# A nanobody against a three-helix bundle dimerization domain

Our target was a three-helix bundle dimerization domain-containing protein from an unclassified Diaminobutyricimonas, possibly just one domain of it: MNFDEEQVAVEHSIDRLAERFPTVARDRIAALVHQAHDEFAGRPVRDFIPVLVEHLVRDRLNADENAPATLIGVEPTDHG

The starting binder was this nanobody: EVQLVESGGGLVQAGGSLRLSCVASGITISSNIMAWYRQPPGNERDWVATIYRHIQLYADSVKGRFTVSRDNAKNTLYLQMNSLEPEDTATYYCWDDNNAIWGQGTLVTVSS

The two are predicted to dock like this:
């Protein structure tokens, strides 16, 4: 997978996550995806990376929806 | 010596099943991102499946037929391949993403 194809896959992941989590701001979803994706910078084998990144962010967002209420300004802990 | 060694390949009829093994030595794979790739004759190496923690991911062409798993006590990665088709014919490689190493490959030939 080349750089351009990988970037398209990342943008498609953001789109899918935004559809699945309509109450979460798209900017927040994009930030989570880019943060997770950056952890794989420099890895030589990359075909699965966008798919794995999407799954990791989806798990994070699912855990946030099922977590006990978190007050604004409180550190987000107790995720599992 | 650090290495990944695949086994379990062979000749199988279409519709059949095989289980591939990838035994790691010199490294521990229990928390690593591990993947299976395959290289059909005369073609590029294609992603098949990835396992990380509880997450199992598959290429569309193998979903529902292949299962990736790991036995941490044996330091071994598995690929269960069911409902094999001639298009599954390839050399199968395991990949450890954390250590950036490939196995040597095991040949799977699916006859019609």
């Amino acid at each position: 997978m080349n750089f351009d194809e990988e970037q398209v896959a990342v943008e498609h992941s953001i789109d899918r996550l935004a559809e699945r989590f309509p109450t979460v701001a798209r900017d927040r979803i994009a930030a989570l995806v880019h943060q997770a994706h950056d952890e794989f910078a420099g890895r030589p084998v990359r075909d699965f990376i966008p798919v794995l990144v999407e799954h990791l962010v989806r798990d994070r967002l699912n855990a946030d929806e099922n977590a006990p209420a978190t007050l604004i300004g409180v550190e987000p802990t107790d995720h599992g | 010596e650090v290495q990944l060694v695949e086994s379990g390949g062979g000749l199988v009829q279409a519709g059949g099943s095989l289980r591939l093994s990838c035994v790691a030595s010199g490294i521990t794979i229990s928390s690593n991102i591990m993947a299976w790739y395959r290289q059909p004759p005369g073609n590029e190496r294609d992603w098949v499946a990835t396992i990380y923690r509880h997450i199992q991911l598959y290429a569309d062409s193998v979903k529902g037929r292949f299962t990736v798993s790991r036995d941490n006590a044996k330091n071994t990665l598995y690929l269960q391949m069911n409902s094999l088709e001639p298009e599954d014919t390839a050399t199968y490689y395991c990949w450890d993403d954390n250590n950036a190493i490939w196995g040597q490959g095991t040949l799977v030939t699916v006859s019609s």

The site combined a largely hydrophobic helical surface, including the target's Phe40, Phe48, Val51, Leu52, His55, Leu56 and Asp59, with a loop running from Gly42 to Asp47. The nanobody, numbered sequentially here rather than by an antibody scheme, set CDR1 and CDR2 against the helical surface and CDR3 mainly against the loop.

Every structure and binding outcome you'll meet was computed, and none was measured. Each mutant was built on the best design so far and compared with it.

## The hydrophobic patch

We began with the binder's Tyr52 to Ser and Ile55 to Arg. Both original residues rested on the target's Leu52 and Leu56, and Ile55 also on its His55. Here was the takeaway: predicted binding deteriorated sharply. No reliable complex emerged, probably because a small polar group and a long charged one made poor partners for leucines.

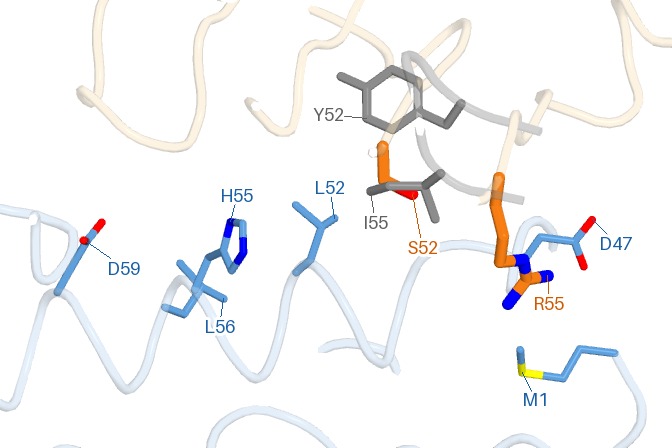
Ile55 to Arg and Tyr52 to Ser near the target's Leu52, His55 and Leu56, with old side chains gray, new ones orange and target residues blue. Here and below, any dashes link polar atoms that lie close in one sampled model; a bond that most other predictions lack is treated as absent in the text.

Next came Thr50 to Ile and Asp97 to Glu. Both had touched the target's Phe48, and Asp97 formed a salt bridge with its Arg43. Predicted affinity dropped far below the best design so far. The model couldn't place this mutant with confidence. Both substitutions added bulk, so crowding near Phe48 was one possibility.

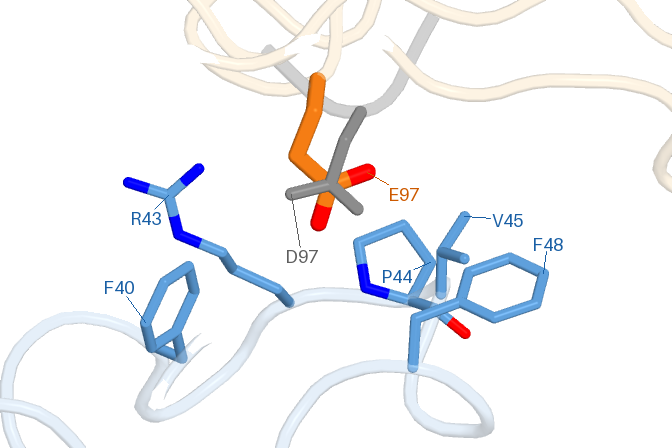
Asp97 to Glu beside the target's Arg43 and Phe48.

Then we had Ile33 to Val and Tyr52 to Leu. Ile33 had met the target's Phe40, Phe48 and Leu52, while Tyr52 covered its Leu52 and Leu56. The model expected binding to hold about level, and we kept the starting design. Val33 lost Phe40, but the other contacts survived, suggesting that these smaller hydrophobic side chains could do much the same job.

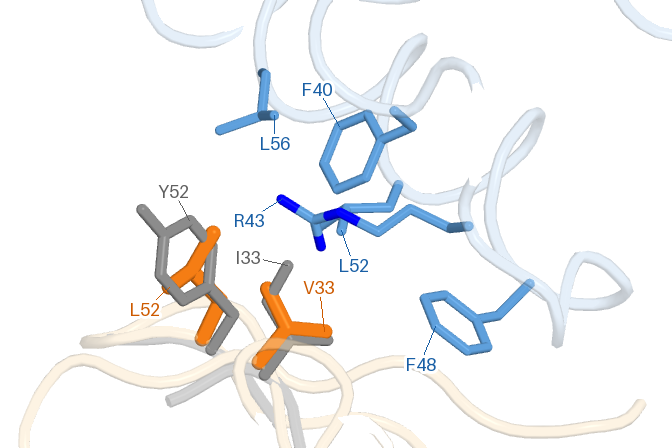
Ile33 to Val and Tyr52 to Leu against the target's Phe40, Phe48, Leu52 and Leu56.

## CDR3 and the target's loop

In CDR3, the next mutant changed Asn98 to Gln and Ala100 to Trp, neither of which had kept steady contact with the target. The takeaway was that predicted binding improved, and this became the best design so far. Gln98 still made no lasting contact, but Trp100 lay against the target's Arg43 and Pro44. A broad aromatic ring suits both arginine and proline, making Trp100 the likelier contributor, though it wasn't tested alone.

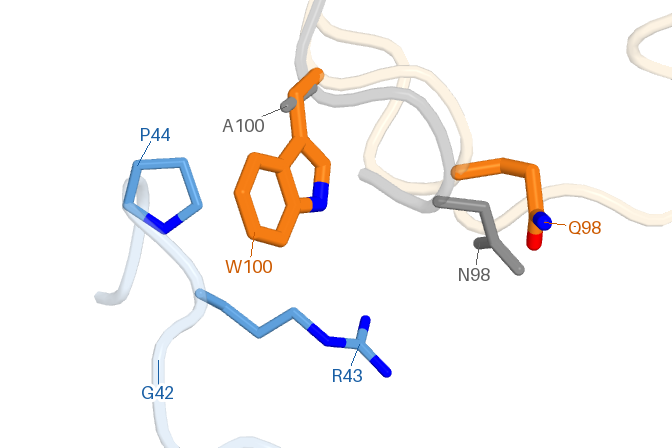
Ala100 to Trp and Asn98 to Gln near the target's Gly42, Arg43 and Pro44.

With both carried forward, we tried Thr50 to Gly and Asp97 to Glu, at the positions touching the target's Phe48 and, for Asp97, Arg43. Computed affinity decreased steeply. Glu97 kept the salt bridge, but Gly50 lost contact, and the binder's Tyr37 lost its hydrogen bond to the target's Asp47. Keeping the charge evidently wasn't enough to preserve the fit.

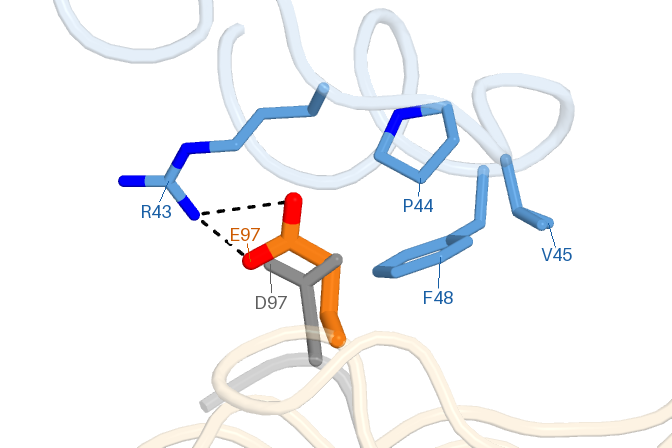
Asp97 to Glu with the target's Arg43, Pro44, Val45 and Phe48.

Ile33 to Pro and Asp97 to Leu altered the binder's contact with the target's Phe40, Phe48 and Leu52, and its salt bridge to Arg43. The model expected binding to fall a long way, and found no convincing arrangement. Leucine couldn't pair with a charge, and proline may have distorted CDR1.

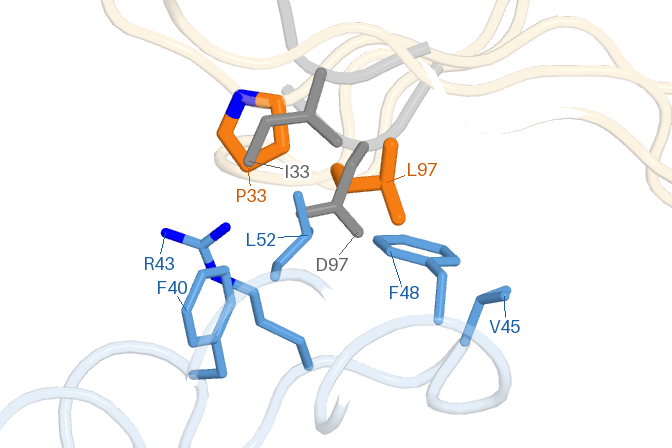
Asp97 to Leu and Ile33 to Pro near the target's Phe40, Arg43, Phe48 and Leu52.

Ile33 to Val returned, now with Ile55 to Val. Between them, these isoleucines had spanned the target's Phe40, Phe48, Leu52, His55 and Leu56. The upshot was much weaker predicted binding, without a dependable pose. Since Val33 had been tolerated in another pairing, suspicion fell on position 55, where valine may have been too short.

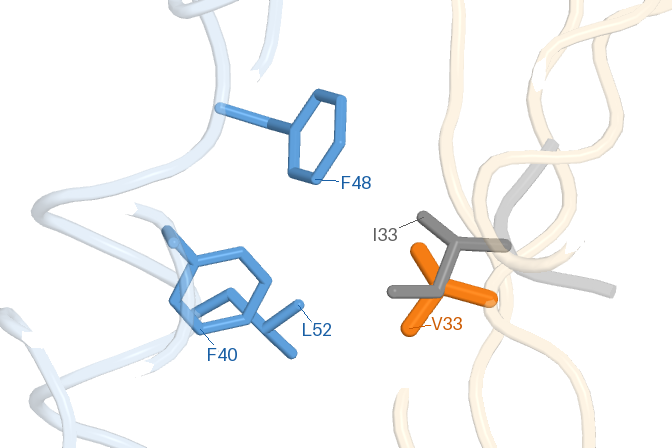
Ile33 to Val facing the target's Phe40, Phe48 and Leu52.

Asp97 to Asn and Trp100 to Ala changed the salt bridge to the target's Arg43 and the ring over its Arg43 and Pro44. Modelled affinity was greatly reduced. Asn97 touched the target's Val45 instead, and Ala100 made no steady contact. The binder's Tyr52 gained Phe40, but its Tyr37 lost Val45 and the bond to Asp47, and its Trp95 lost Pro44. The hold on the loop seemed to have loosened broadly.

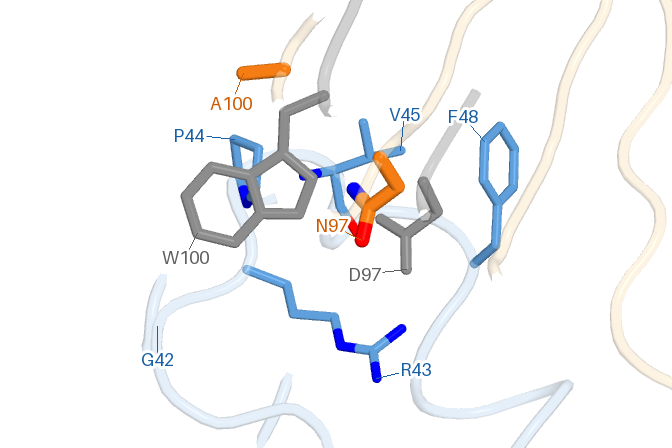
Asp97 to Asn and Trp100 to Ala along the target's Arg43, Pro44, Val45 and Phe48.

## Between helix and loop

In CDR2 we changed His54 to Arg and Leu57 to Asn. His54 had only grazed the target's Asp59, while Leu57 sat on its Val51, Leu52 and His55. For this pair, the model expected a large fall in binding. Arg54 formed no steady salt bridge or other contact. Asn57 hydrogen-bonded to the target's His55 but left its Leu52, apparently a poor trade for hydrophobic packing.

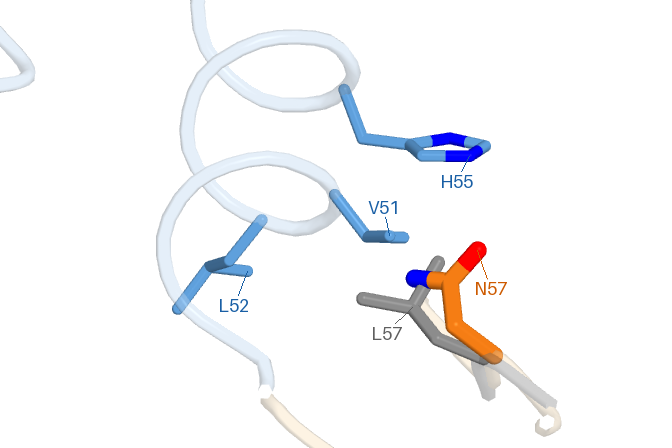
Leu57 to Asn beside the target's Val51, Leu52 and His55.

Trp95 to Ile and Trp100 to Val replaced rings that had covered the target's Pro44 and Val45, and Arg43 and Pro44, respectively. The takeaway: predicted binding deteriorated badly. Ile95 kept only Val45, and Val100 touched Pro44 and Val45. Contacts shifted elsewhere too, with the binder's Ala35 gaining the target's Phe48, Asp97 trading Phe48 for Val45, Ile33 losing Leu52 and Trp102 losing Val45. The smaller side chains probably let the nanobody settle differently.

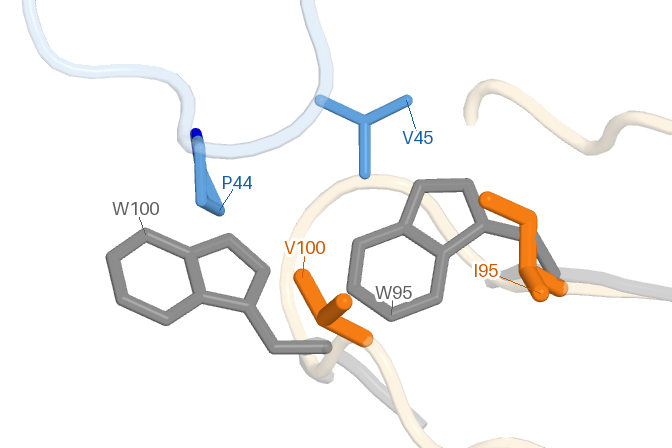
Trp95 to Ile and Trp100 to Val at the target's Pro44 and Val45, with the old binder laid onto the new pose.

Leu57 to Ile came with Asp97 to Ser. The leucine had touched the target's Val51, Leu52 and His55, and the aspartate its Arg43 and Phe48. Predicted affinity was far lower, and the placement uncertain. Losing the charge was a plausible cause, though this mutant couldn't separate the substitutions.

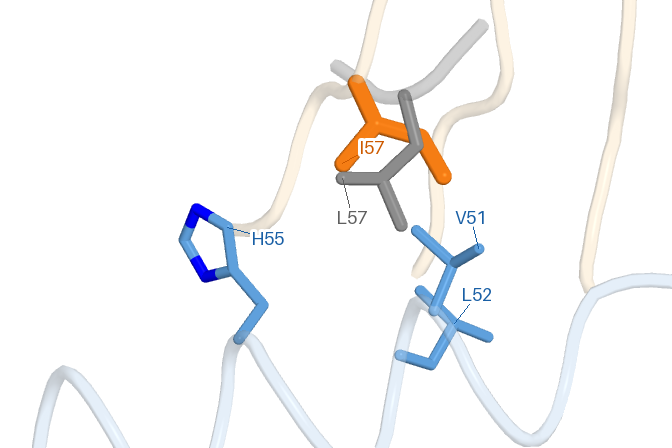
Leu57 to Ile near the target's Val51, Leu52 and His55.

## The helical face around the target's His55

Ile33 to Ala and Leu57 to Tyr changed residues on either side of the target's Leu52, the first reaching Phe40 and Phe48, the second Val51 and His55. The model expected binding to fall steeply. Tyr57 kept leucine's partners, but Ala33 lost steady contact, and the binder's Ile55 came off the target's Leu52. Alanine probably left a gap, and tyrosine may have displaced its neighbour.

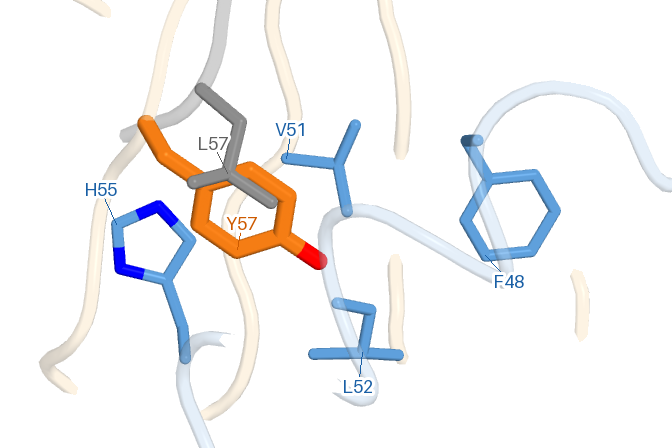
Leu57 to Tyr among the target's Phe48, Val51, Leu52 and His55.

Next we tried Ile55 to Leu and Leu57 to Ile. Both had touched the target's Leu52 and His55, with Ile55 also on Leu56 and Leu57 on Val51. The upshot was better predicted binding, and this became the best design so far. Leu55 gave up Leu52, while Ile57 kept the same partners. The contacts didn't explain the gain, though the altered branching may have fitted better. Ile57's presence here also pointed toward Ser97 as the earlier problem.

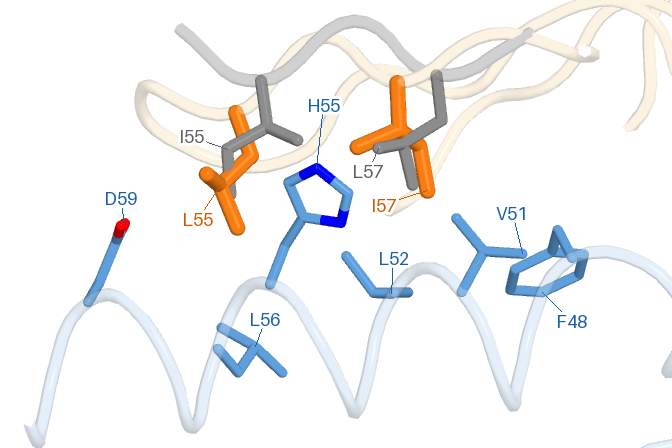
Leu57 to Ile and Ile55 to Leu against the target's Val51, Leu52, His55 and Leu56.

On that background came Leu55 to Thr and Asp97 to Arg, replacing contacts with the target's His55 and Leu56 and the salt bridge to its Arg43. Computed affinity decreased drastically, with no trustworthy pose. Arg97 would have put like charges together, and threonine offered less hydrophobic reach.

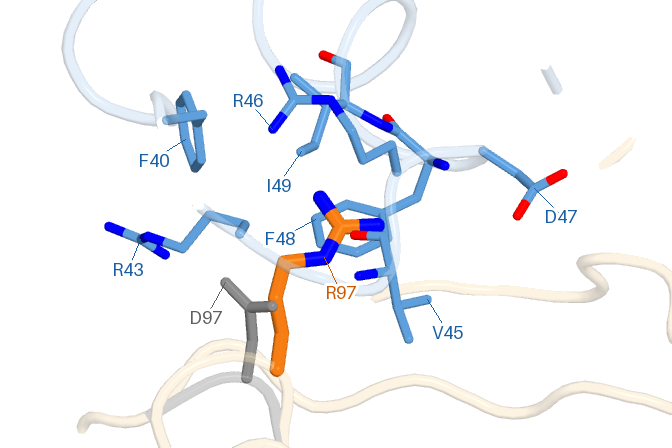
Asp97 to Arg near the target's Arg43, Val45 and Phe48, with the mutant laid onto the earlier design's pose.

Leu55 to Phe and Ile57 to Thr followed. Leu55 had rested on the target's His55 and Leu56, and Ile57 on its Val51, Leu52 and His55. The model expected binding to fall. Phe55 additionally reached Asp59, but Thr57 lost Leu52. As with asparagine, a polar residue at 57 left that leucine, which may have outweighed the extra reach.

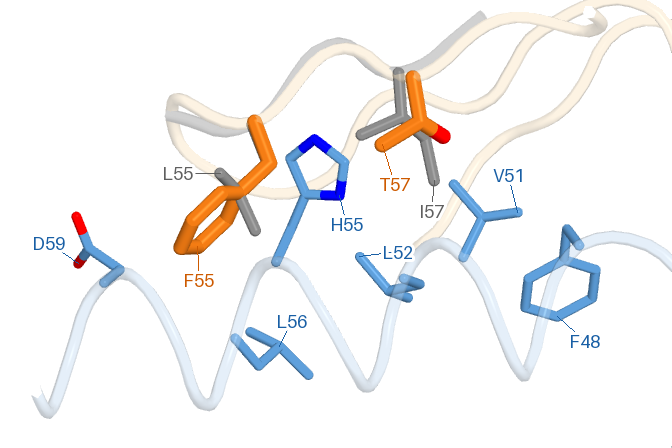
Leu55 to Phe and Ile57 to Thr along the target's Val51, Leu52, His55, Leu56 and Asp59.

Ile57 to Val and Trp95 to Arg involved both parts of the site, the target's Val51, Leu52 and His55 and its Pro44 and Val45. Here the takeaway was a severe loss of predicted binding. No clear binding mode appeared. Putting a charge on that nonpolar stretch of loop looked the harsher change, although valine may have contributed.

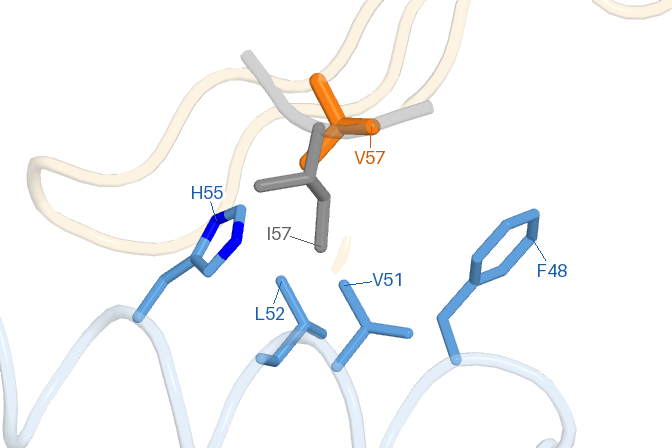
Ile57 to Val near the target's Phe48, Val51, Leu52 and His55.

## Around the target's Phe48 and Arg43

Ile33 to Thr and Asp97 to Met changed neighbours of the target's Phe48, the first also touching Phe40 and Leu52, the second paired with Arg43. Predicted affinity fell far short of the best design so far, and the complex was poorly defined. Each substitution seemed mismatched, one adding polarity to a hydrophobic patch and the other removing a charge partner.

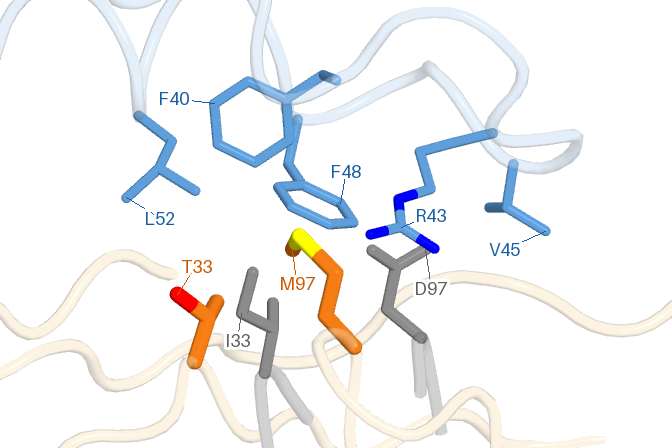
Asp97 to Met and Ile33 to Thr near the target's Phe40, Arg43, Phe48 and Leu52.

We then combined Ile57 to Thr, over the target's Val51, Leu52 and His55, with Asp97 to Asn, at its Arg43 and Phe48. The model expected much weaker binding. Thr57 again lost Leu52, and Asn97 kept Phe48 but replaced the salt bridge with a backbone hydrogen bond to Arg43. The drop exceeded that of the other Thr57 mutant, consistent with the charge mattering.

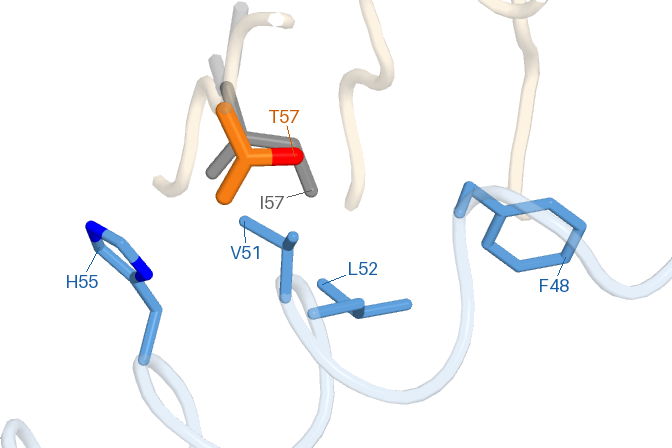
Ile57 to Thr beside the target's Val51, Leu52 and His55.

Tyr52 to Ile and Asp97 to Glu replaced the ring on the target's Leu52 and Leu56 and lengthened the partner of its Arg43. The upshot was a large decline in predicted binding. Glu97 kept the salt bridge, but Ile52 only brushed the target's Leu52. The binder's Ile33 lost that leucine, its Leu55 lost Leu56, and its His54 lost a hydrogen bond to Asp59. Either substitution could have eased the nanobody off the helix.

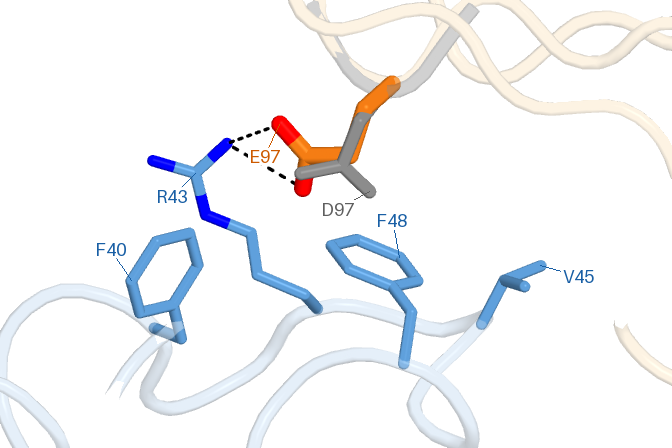
Asp97 to Glu near the target's Phe40, Arg43, Val45 and Phe48.

## The whole interface

The best design overall carried Ile55 to Leu, Leu57 to Ile, Asn98 to Gln and Ala100 to Trp. It was predicted to bind better than the start, through a confidently modelled interface.

Its sequence was: EVQLVESGGGLVQAGGSLRLSCVASGITISSNIMAWYRQPPGNERDWVATIYRHLQIYADSVKGRFTVSRDNAKNTLYLQMNSLEPEDTATYYCWDDQNWIWGQGTLVTVSS

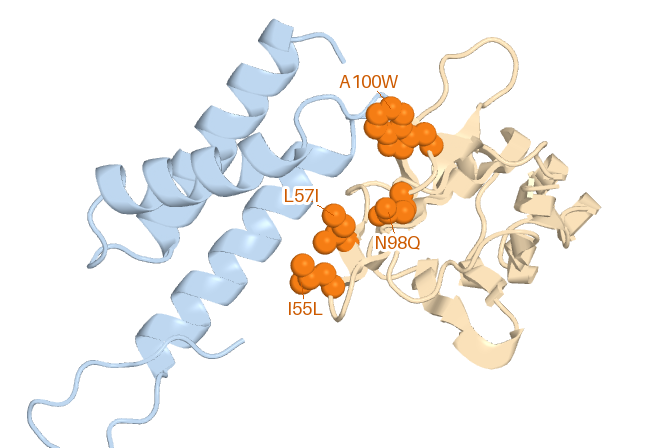
The final complex, with the target pale blue, the binder pale orange and side chains that differ from the start as orange spheres.

So what did this target want? Substitutions always came in pairs, so single-position preferences remained inferences. On the helical surface, from the target's Phe40 and Phe48 to Leu56, the predictions favored well-fitted hydrophobic side chains: the binder's Ile33, Tyr52, Leu55 and Ile57, with Val33 and Leu52 tolerated together. They also favored keeping the binder's Thr50 against Phe48 and its His54 near Asp59.

At the target's loop, they favored the binder's Trp95 and Trp100 over Pro44 and its neighbours, and Asp97 paired with Arg43. Every mutant replacing that aspartate fared far worse, even with glutamate. The framework's Tyr37, Trp47 and Trp102, never varied, completed the contact around the target's Val45, Asp47 and Phe48.

The predictions argued against polar or very small residues on the hydrophobic patch, against shrinking the CDR3 tryptophans, and against changing either the charge or the length of the side chain at position 97.